Scientist: The target is the bacterial ribosomal silencing factor RsfS: MQTKEKKFVTLPTVDKVKAIIGWLEEKKARDIVAYDLAGQSPFAEALVIVTAGSVRHGQSLADHMLAMCNENNYEYLRMEGYQTGQWILVDLNDIIVNVFQPETRGLFKLESLWAKAPVLHDGRGEAAGGDDDL

The starting nanobody, numbered sequentially rather than by an antibody scheme, is: QVQLQESGGGSVQPGGSLTLSCAASGYSISDYSMGWFRQAPGKENEGVAAIQAGDDSTTYADSVKGRFTISRDNAKDTVYLRMNSLKPEDTAIYYCASVKYDTISLSPYMYWGQGTQVTVSS

Co-folded model of the target and the binder:
């Protein structure tokens, strides 16, 4: 097998955020919110916060995200909190993704730290009228 | 080395009270949000209570509201969970956690304790 220098995709961060949100939605992630960190921090361009329905579901979201990053040549740097699954951080270099259990998300309120950042996406409470809505 | 250590667990009859302590070493908790979590046998870990960095605002799981109180003593780097009116369903290993989100590095600093057992049985 010929080895070549691996080259990461050169898409704008906002387009990568849209793709990441799509990948999370494929796995039924809930309450996805994304913030624009440009002008807020020099170290990342976007922050994504999402809720999983269980520890295993959150681990599956993280696994799927890593697989899709590998397939699409998105850069992946590190992951933290996978084993406990209460708060999984996935560092994609310009994009930081946070996967929470519902109660942990409500207890630590990460969104409040970024209340003044521009919102790229807010899926909280939207499209909740699905098949199981009574 | 940064550590959280819980203490104060034990066995108590229904209706009893316990106070859990969680002591931090190797760092100051004043900039950290602190929380208590619990895991009953065969169940997933669940959040119980949190106290926010800065303003010390508190939140509680619905199952413990009115019975449990979280507090902190930053001078002692310790967070507490006072548990009143204990029920058998409160039986679990209780874990302390701390988190600070560094807005410069955009990294969470998260620490978990080793857990302390609370058993409520008649």

Colleague: Every structure and change in binding here is a computational prediction, unconfirmed by measurement.

Scientist: In the binder's CDR3, T103 rests on target W114 and I104 on target F43. What does T103->I + I104->Y do?

Colleague: It is predicted to weaken binding, so the start remains the working design. The mutant cannot be placed reliably. Both side chains grow, so crowding is possible at either site.

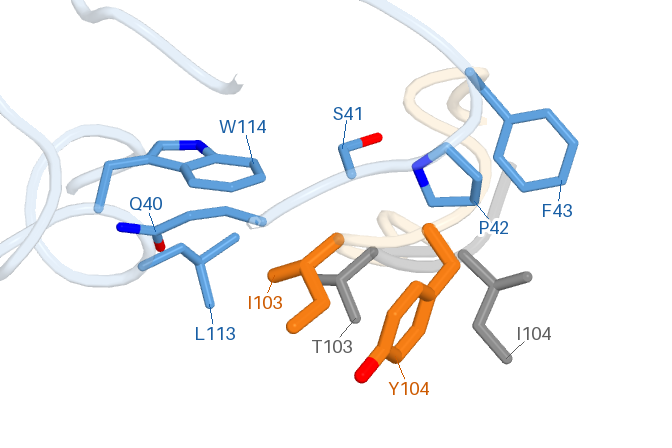
T103->I + I104->Y near target F43, L113 and W114, with old side chains gray, new ones orange and target residues blue. Each close-up shows one of several predicted models, with close polar atoms joined by dashes; the text follows the consensus of the predictions, so the two can differ.

Scientist: And S105->M + L106->N? Binder S105 grazes target F43, while L106 nestles among target L37, S41, F43, A44 and W114.

Colleague: That pair ranks lower and is dropped. Its pose is uncertain, but polar asparagine probably suits this largely hydrophobic pocket poorly. The methionine may also contribute.

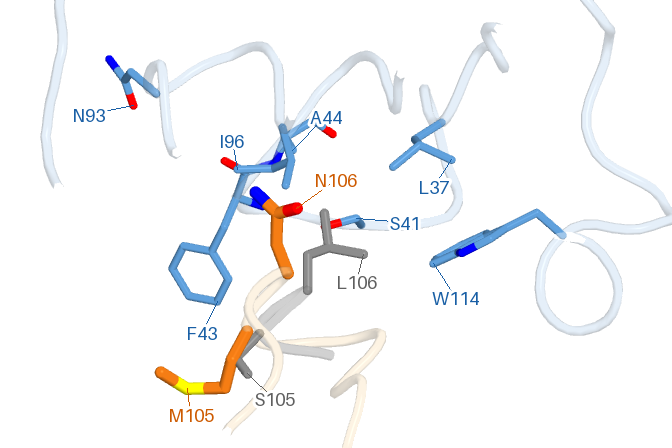
S105->M + L106->N with target L37, F43, I96 and W114.

Scientist: Binder I104 lies on target F43, and P108 on target L89. How about I104->V + P108->F?

Colleague: It is predicted to be tolerated, with no real gain, so the working design stays. Phenylalanine reaches target E80 and W87, but valine only brushes target F43, and binder Y101 loses target W114. Gains and losses may cancel.

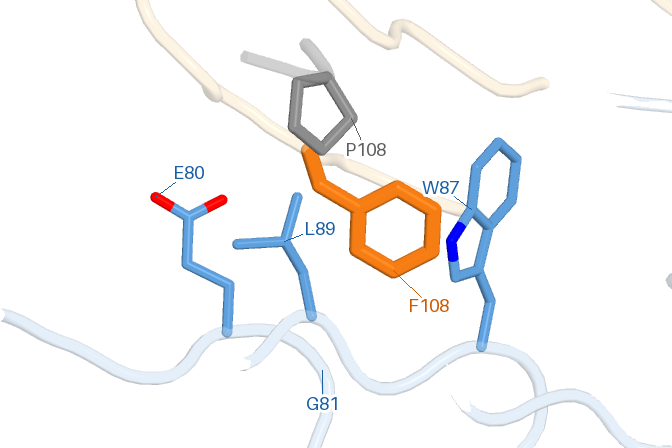
P108->F beside target E80, W87 and L89.

Scientist: What about S105->D + M110->V, where the serine skims target F43 and the methionine leans on target W87?

Colleague: This mutant is expected to reduce affinity and is set aside. No dependable structure emerges. Valine might be too short to reach the tryptophan, or aspartate's charge might be unwelcome beside the phenylalanine.

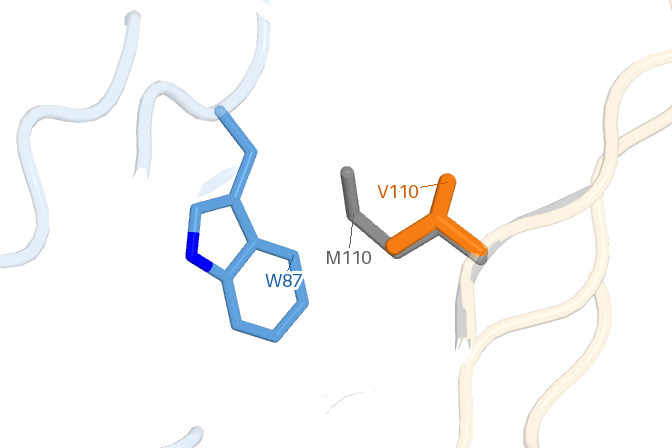
M110->V, overlaid on the earlier design's pose, beside target W87.

Scientist: S33 in CDR1 touches target F108, and binder L106 occupies its hydrophobic pocket. How does S33->E + L106->F fare?

Colleague: It ranks about level and is not adopted. Glutamate keeps the target F108 contact, while phenylalanine adds target L47 and I96 but leaves S41. Binder S105 and S107 gain hydrogen bonds to target R78 and E80, respectively. The pocket apparently accepts a ring here, though the added contacts bring no net benefit.

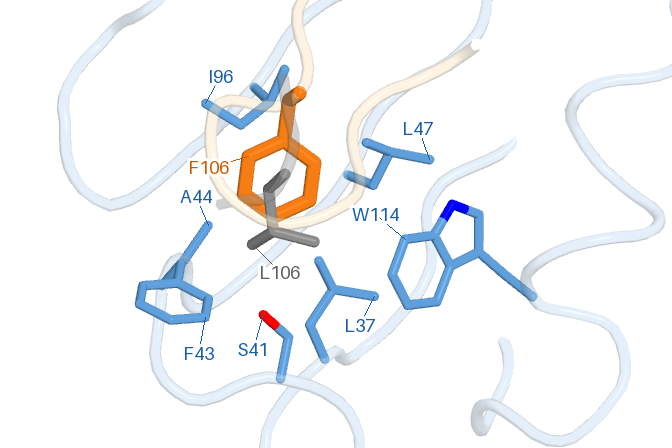
L106->F among target L37, F43, L47, I96 and W114.

Scientist: Consider T59->N + S107->T + P108->K. T59 in CDR2 contacts target L107, binder S107 hydrogen-bonds to target R78, and the proline meets target L89.

Colleague: Together they are predicted to strengthen binding, and this becomes the working design. Binder N59 hydrogen-bonds to the backbone of target L107. Binder K108 does likewise with target W87, lying against that residue and L89. The threonine loses the bond to target R78, and binder M110 leaves target W87, but framework E44 gains a bond to the backbone of target R56. The new backbone bonds may outweigh the losses, although no single mutation can be credited.

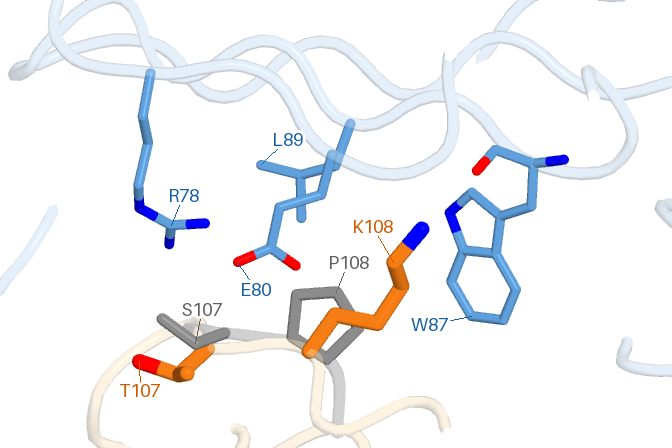
S107->T + P108->K with target R78, E80, W87 and L89.

Scientist: Binder Y101 sits against target W87, L110 and L113, and K108 has the contacts you just described. What happens with Y101->A + K108->N?

Colleague: It is predicted to be severely damaging, so neither is kept. There is no trustworthy pose, but removing the ring and shortening the lysine plausibly strips away packing around target W87.

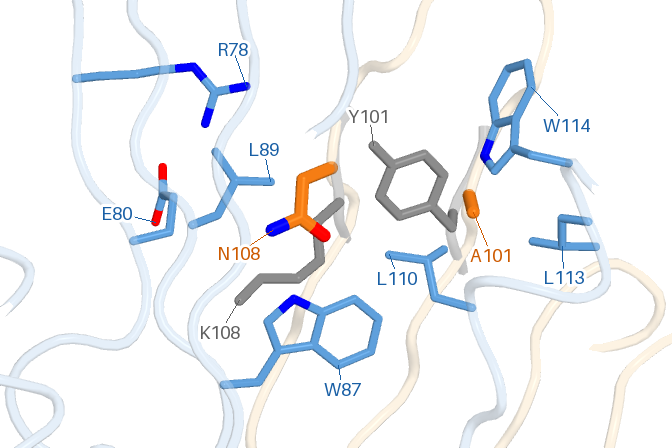
Y101->A + K108->N near target W87, L89, L110 and L113.

Scientist: And T103->F + L106->F? The threonine now touches target L113 and W114, and the leucine's pocket includes target I96.

Colleague: The mutant ranks far lower and is discarded, with its placement unresolved. Since L106->F is tolerated alongside S33->E, I suspect the bulk at binder position 103, or two new rings competing for room around target W114.

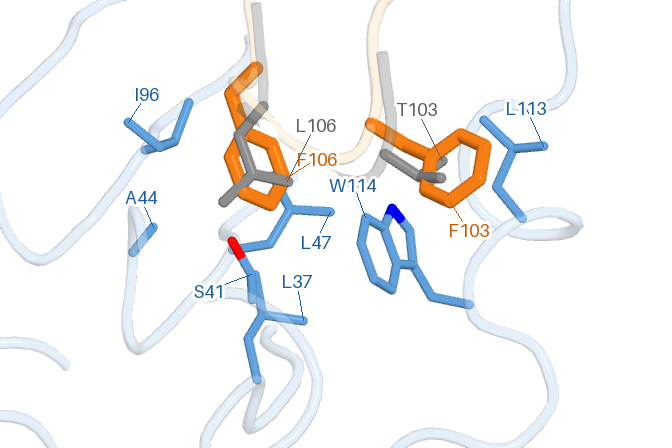
T103->F + L106->F with target L37, I96, L113 and W114.

Scientist: Binder I104 contacts target F43 and bonds through its backbone to target S41, while binder S105 hardly reaches that ring. What of I104->V + S105->T?

Colleague: This is expected to enhance affinity, and both join the working design. Valine preserves both interactions, and threonine settles against target F43, although binder E44 loses its bond to target R56. Threonine's extra methyl group may help cover the ring, but its effect is not isolated.

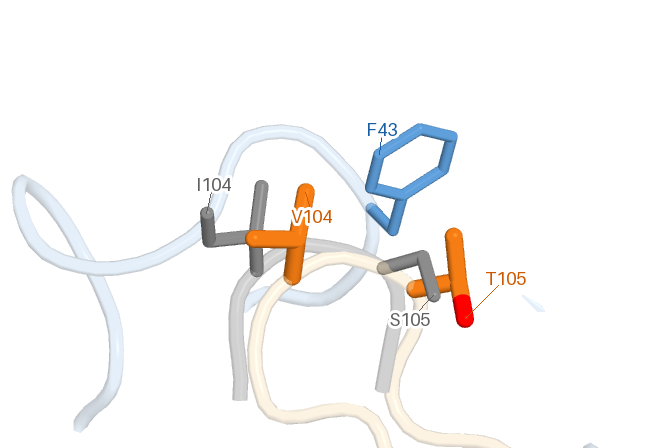
I104->V + S105->T beside target F43.

Scientist: Y109 in CDR3 makes no lasting contact with the target. Does Y109->T matter?

Colleague: It is predicted to be advantageous and is carried forward. Threonine has no stable target contact either, though binder E44 regains its bond to target R56. Direct contacts don't explain the gain, which might come from a change in loop shape.

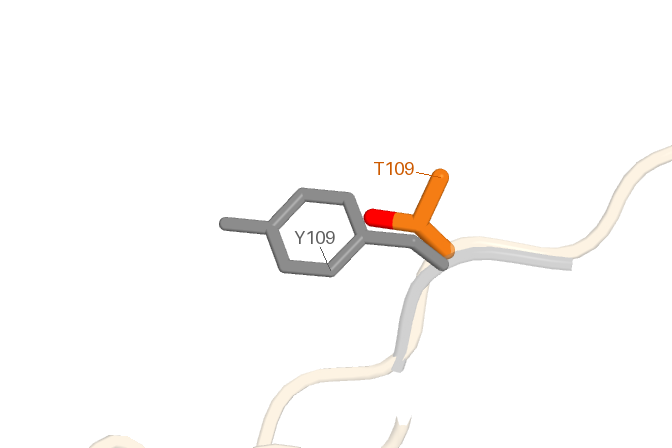
Y109->T, with no target residue near enough to draw.

Scientist: How about S33->K + G35->M + N59->A? In CDR1, S33 touches target F108 and G35 just grazes it. Binder N59 bonds to target L107 and rests on target K109.

Colleague: Binding is predicted to weaken sharply, so the working design stands. Lysine bonds to the backbones of target L107 and F108, and methionine meets target L107. However, alanine loses the asparagine's hydrogen bond and target K109, while binder F37 and A50 come off target F108. The larger residues may disrupt more packing than they add.

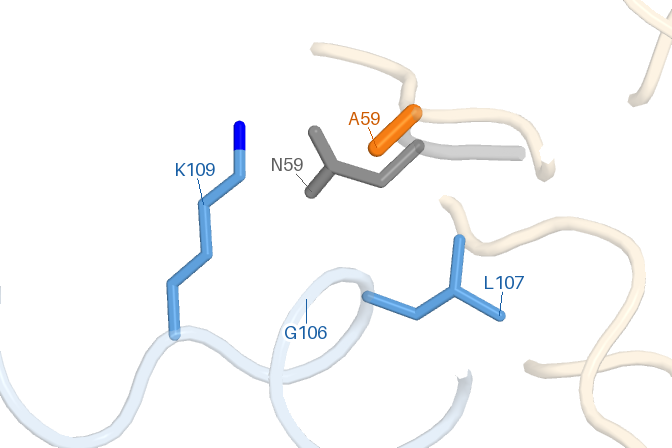
N59->A near target G106, L107 and K109.

Scientist: With binder S33 on target F108 and binder T105 on target F43, what does S33->T + T105->G give?

Colleague: It is expected to reduce affinity greatly and is not retained. Without a reliable pose, the cause is uncertain. Glycine removes a packing side chain and may loosen CDR3, but the branched threonine could also fit poorly.

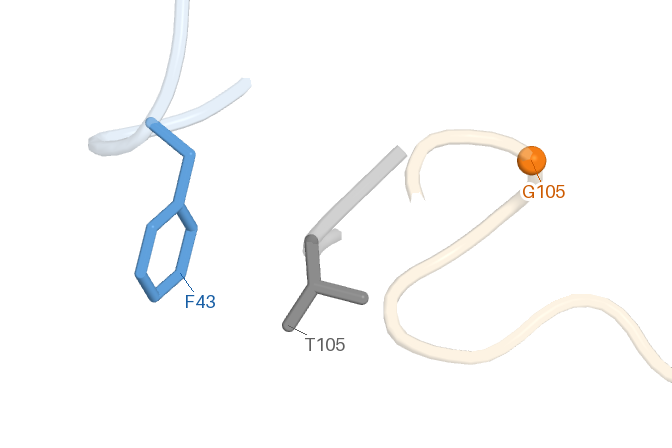
T105->G, superimposed on the earlier design's pose, beside target F43.

Scientist: And N59->T + T107->G? The asparagine engages target L107 and K109, while binder T107 only skirts target R78 and L89.

Colleague: That ranks much lower, and both are dropped. Binder T59 keeps the backbone hydrogen bond but loses target K109, glycine stays at the fringe, and binder K108 stops packing against target E80. The lost packing or a floppier loop could be responsible, though these modest contact changes hardly explain so large a fall.

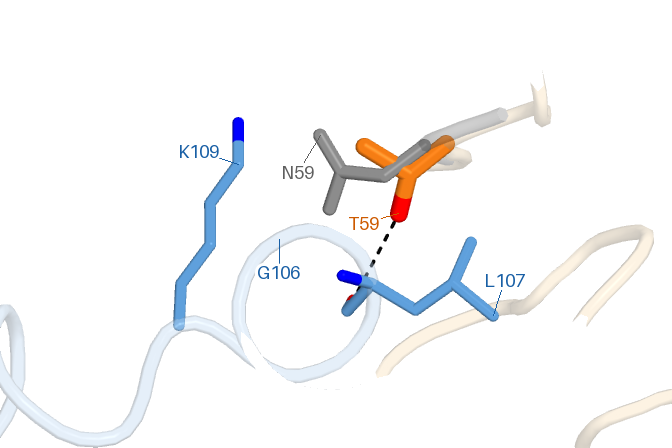
N59->T alongside target G106, L107 and K109.

Scientist: Q52 in CDR2 bonds to the backbone of target L107, and binder L106 now contacts target L37, A44, I96 and W114. What about Q52->L + L106->I?

Colleague: The pair is predicted to strengthen binding and enters the working design. Binder L52 trades the hydrogen bond for contact with target F108, and isoleucine stays in the pocket, exchanging target A44 for S41. Better hydrophobic fit at either site is a plausible reason. Binder K108 again loses packing against target E80, so that loss alone need not be harmful.

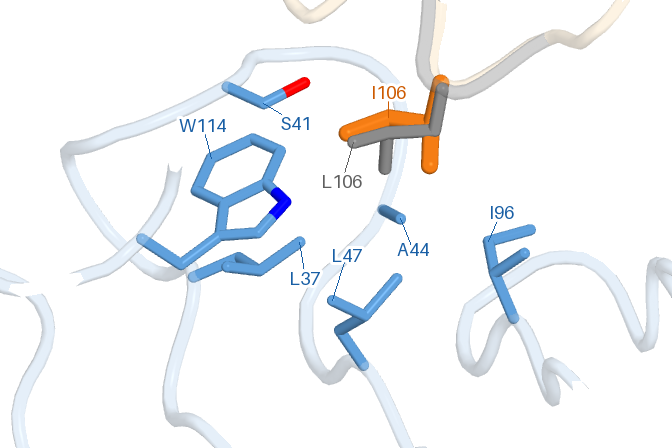
L106->I among target L37, S41, I96 and W114.

Scientist: Binder G54 has no consistent partner, while K108 forms a salt bridge with target E80 besides engaging W87 and L89. How does G54->D + K108->Y do?

Colleague: It is predicted to be damaging and is left out. Tyrosine keeps the interactions with target W87 and L89 but cannot form the salt bridge, and aspartate scarcely reaches target L113. Losing the charge pair is a likely cause, though the aspartate may share the blame.

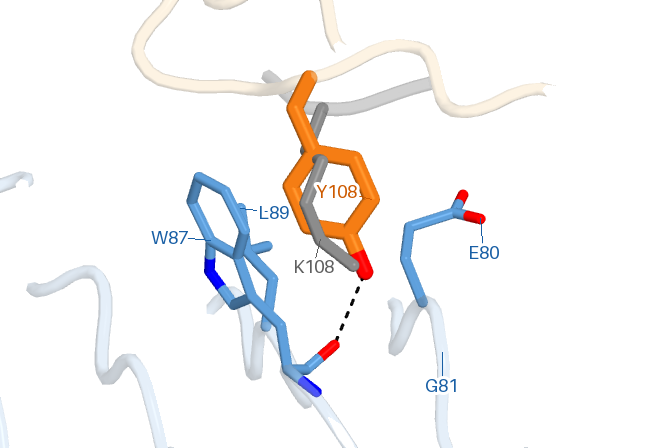
K108->Y with target E80, W87 and L89.

Scientist: Which design is best overall?

Colleague: The one carrying Q52->L + T59->N + I104->V + S105->T + L106->I + S107->T + P108->K + Y109->T. It ranks far higher than the start, and its interface is modelled with confidence: QVQLQESGGGSVQPGGSLTLSCAASGYSISDYSMGWFRQAPGKENEGVAAILAGDDSTNYADSVKGRFTISRDNAKDTVYLRMNSLKPEDTAIYYCASVKYDTVTITKTMYWGQGTQVTVSS

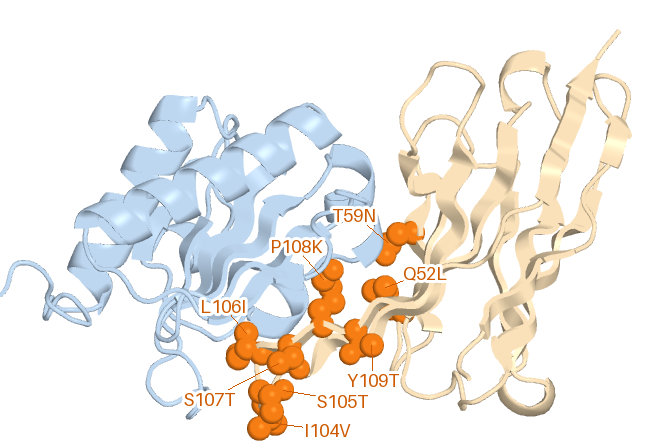
The final complex, with the target pale blue, the binder pale orange and side chains that differ from the start as orange spheres.

Scientist: So what does this target want from a binder?

Colleague: The predictions favor well-fitted cover for its aromatic residues. In CDR3, that means aromatic Y101 against target W87, L110, L113 and W114, compact V104 and T105 on target F43, and a hydrophobic residue such as isoleucine at 106 in the pocket by target L37 and I96. Binder F37, A50, L52 and V99 surround target F108. Among polar contacts, they favor binder N59 at the backbone of target L107, and a lysine at binder 108 that reaches both target E80 and the backbone of W87. Threonine is preferred to tyrosine at binder 109, apparently indirectly.

On the binder, they argue against bulk at 103, alanine at 101, asparagine at 106, glycine at 105 or 107, and replacing N59 or K108. Those cautions are inferences, since each comes from mutations made in combination.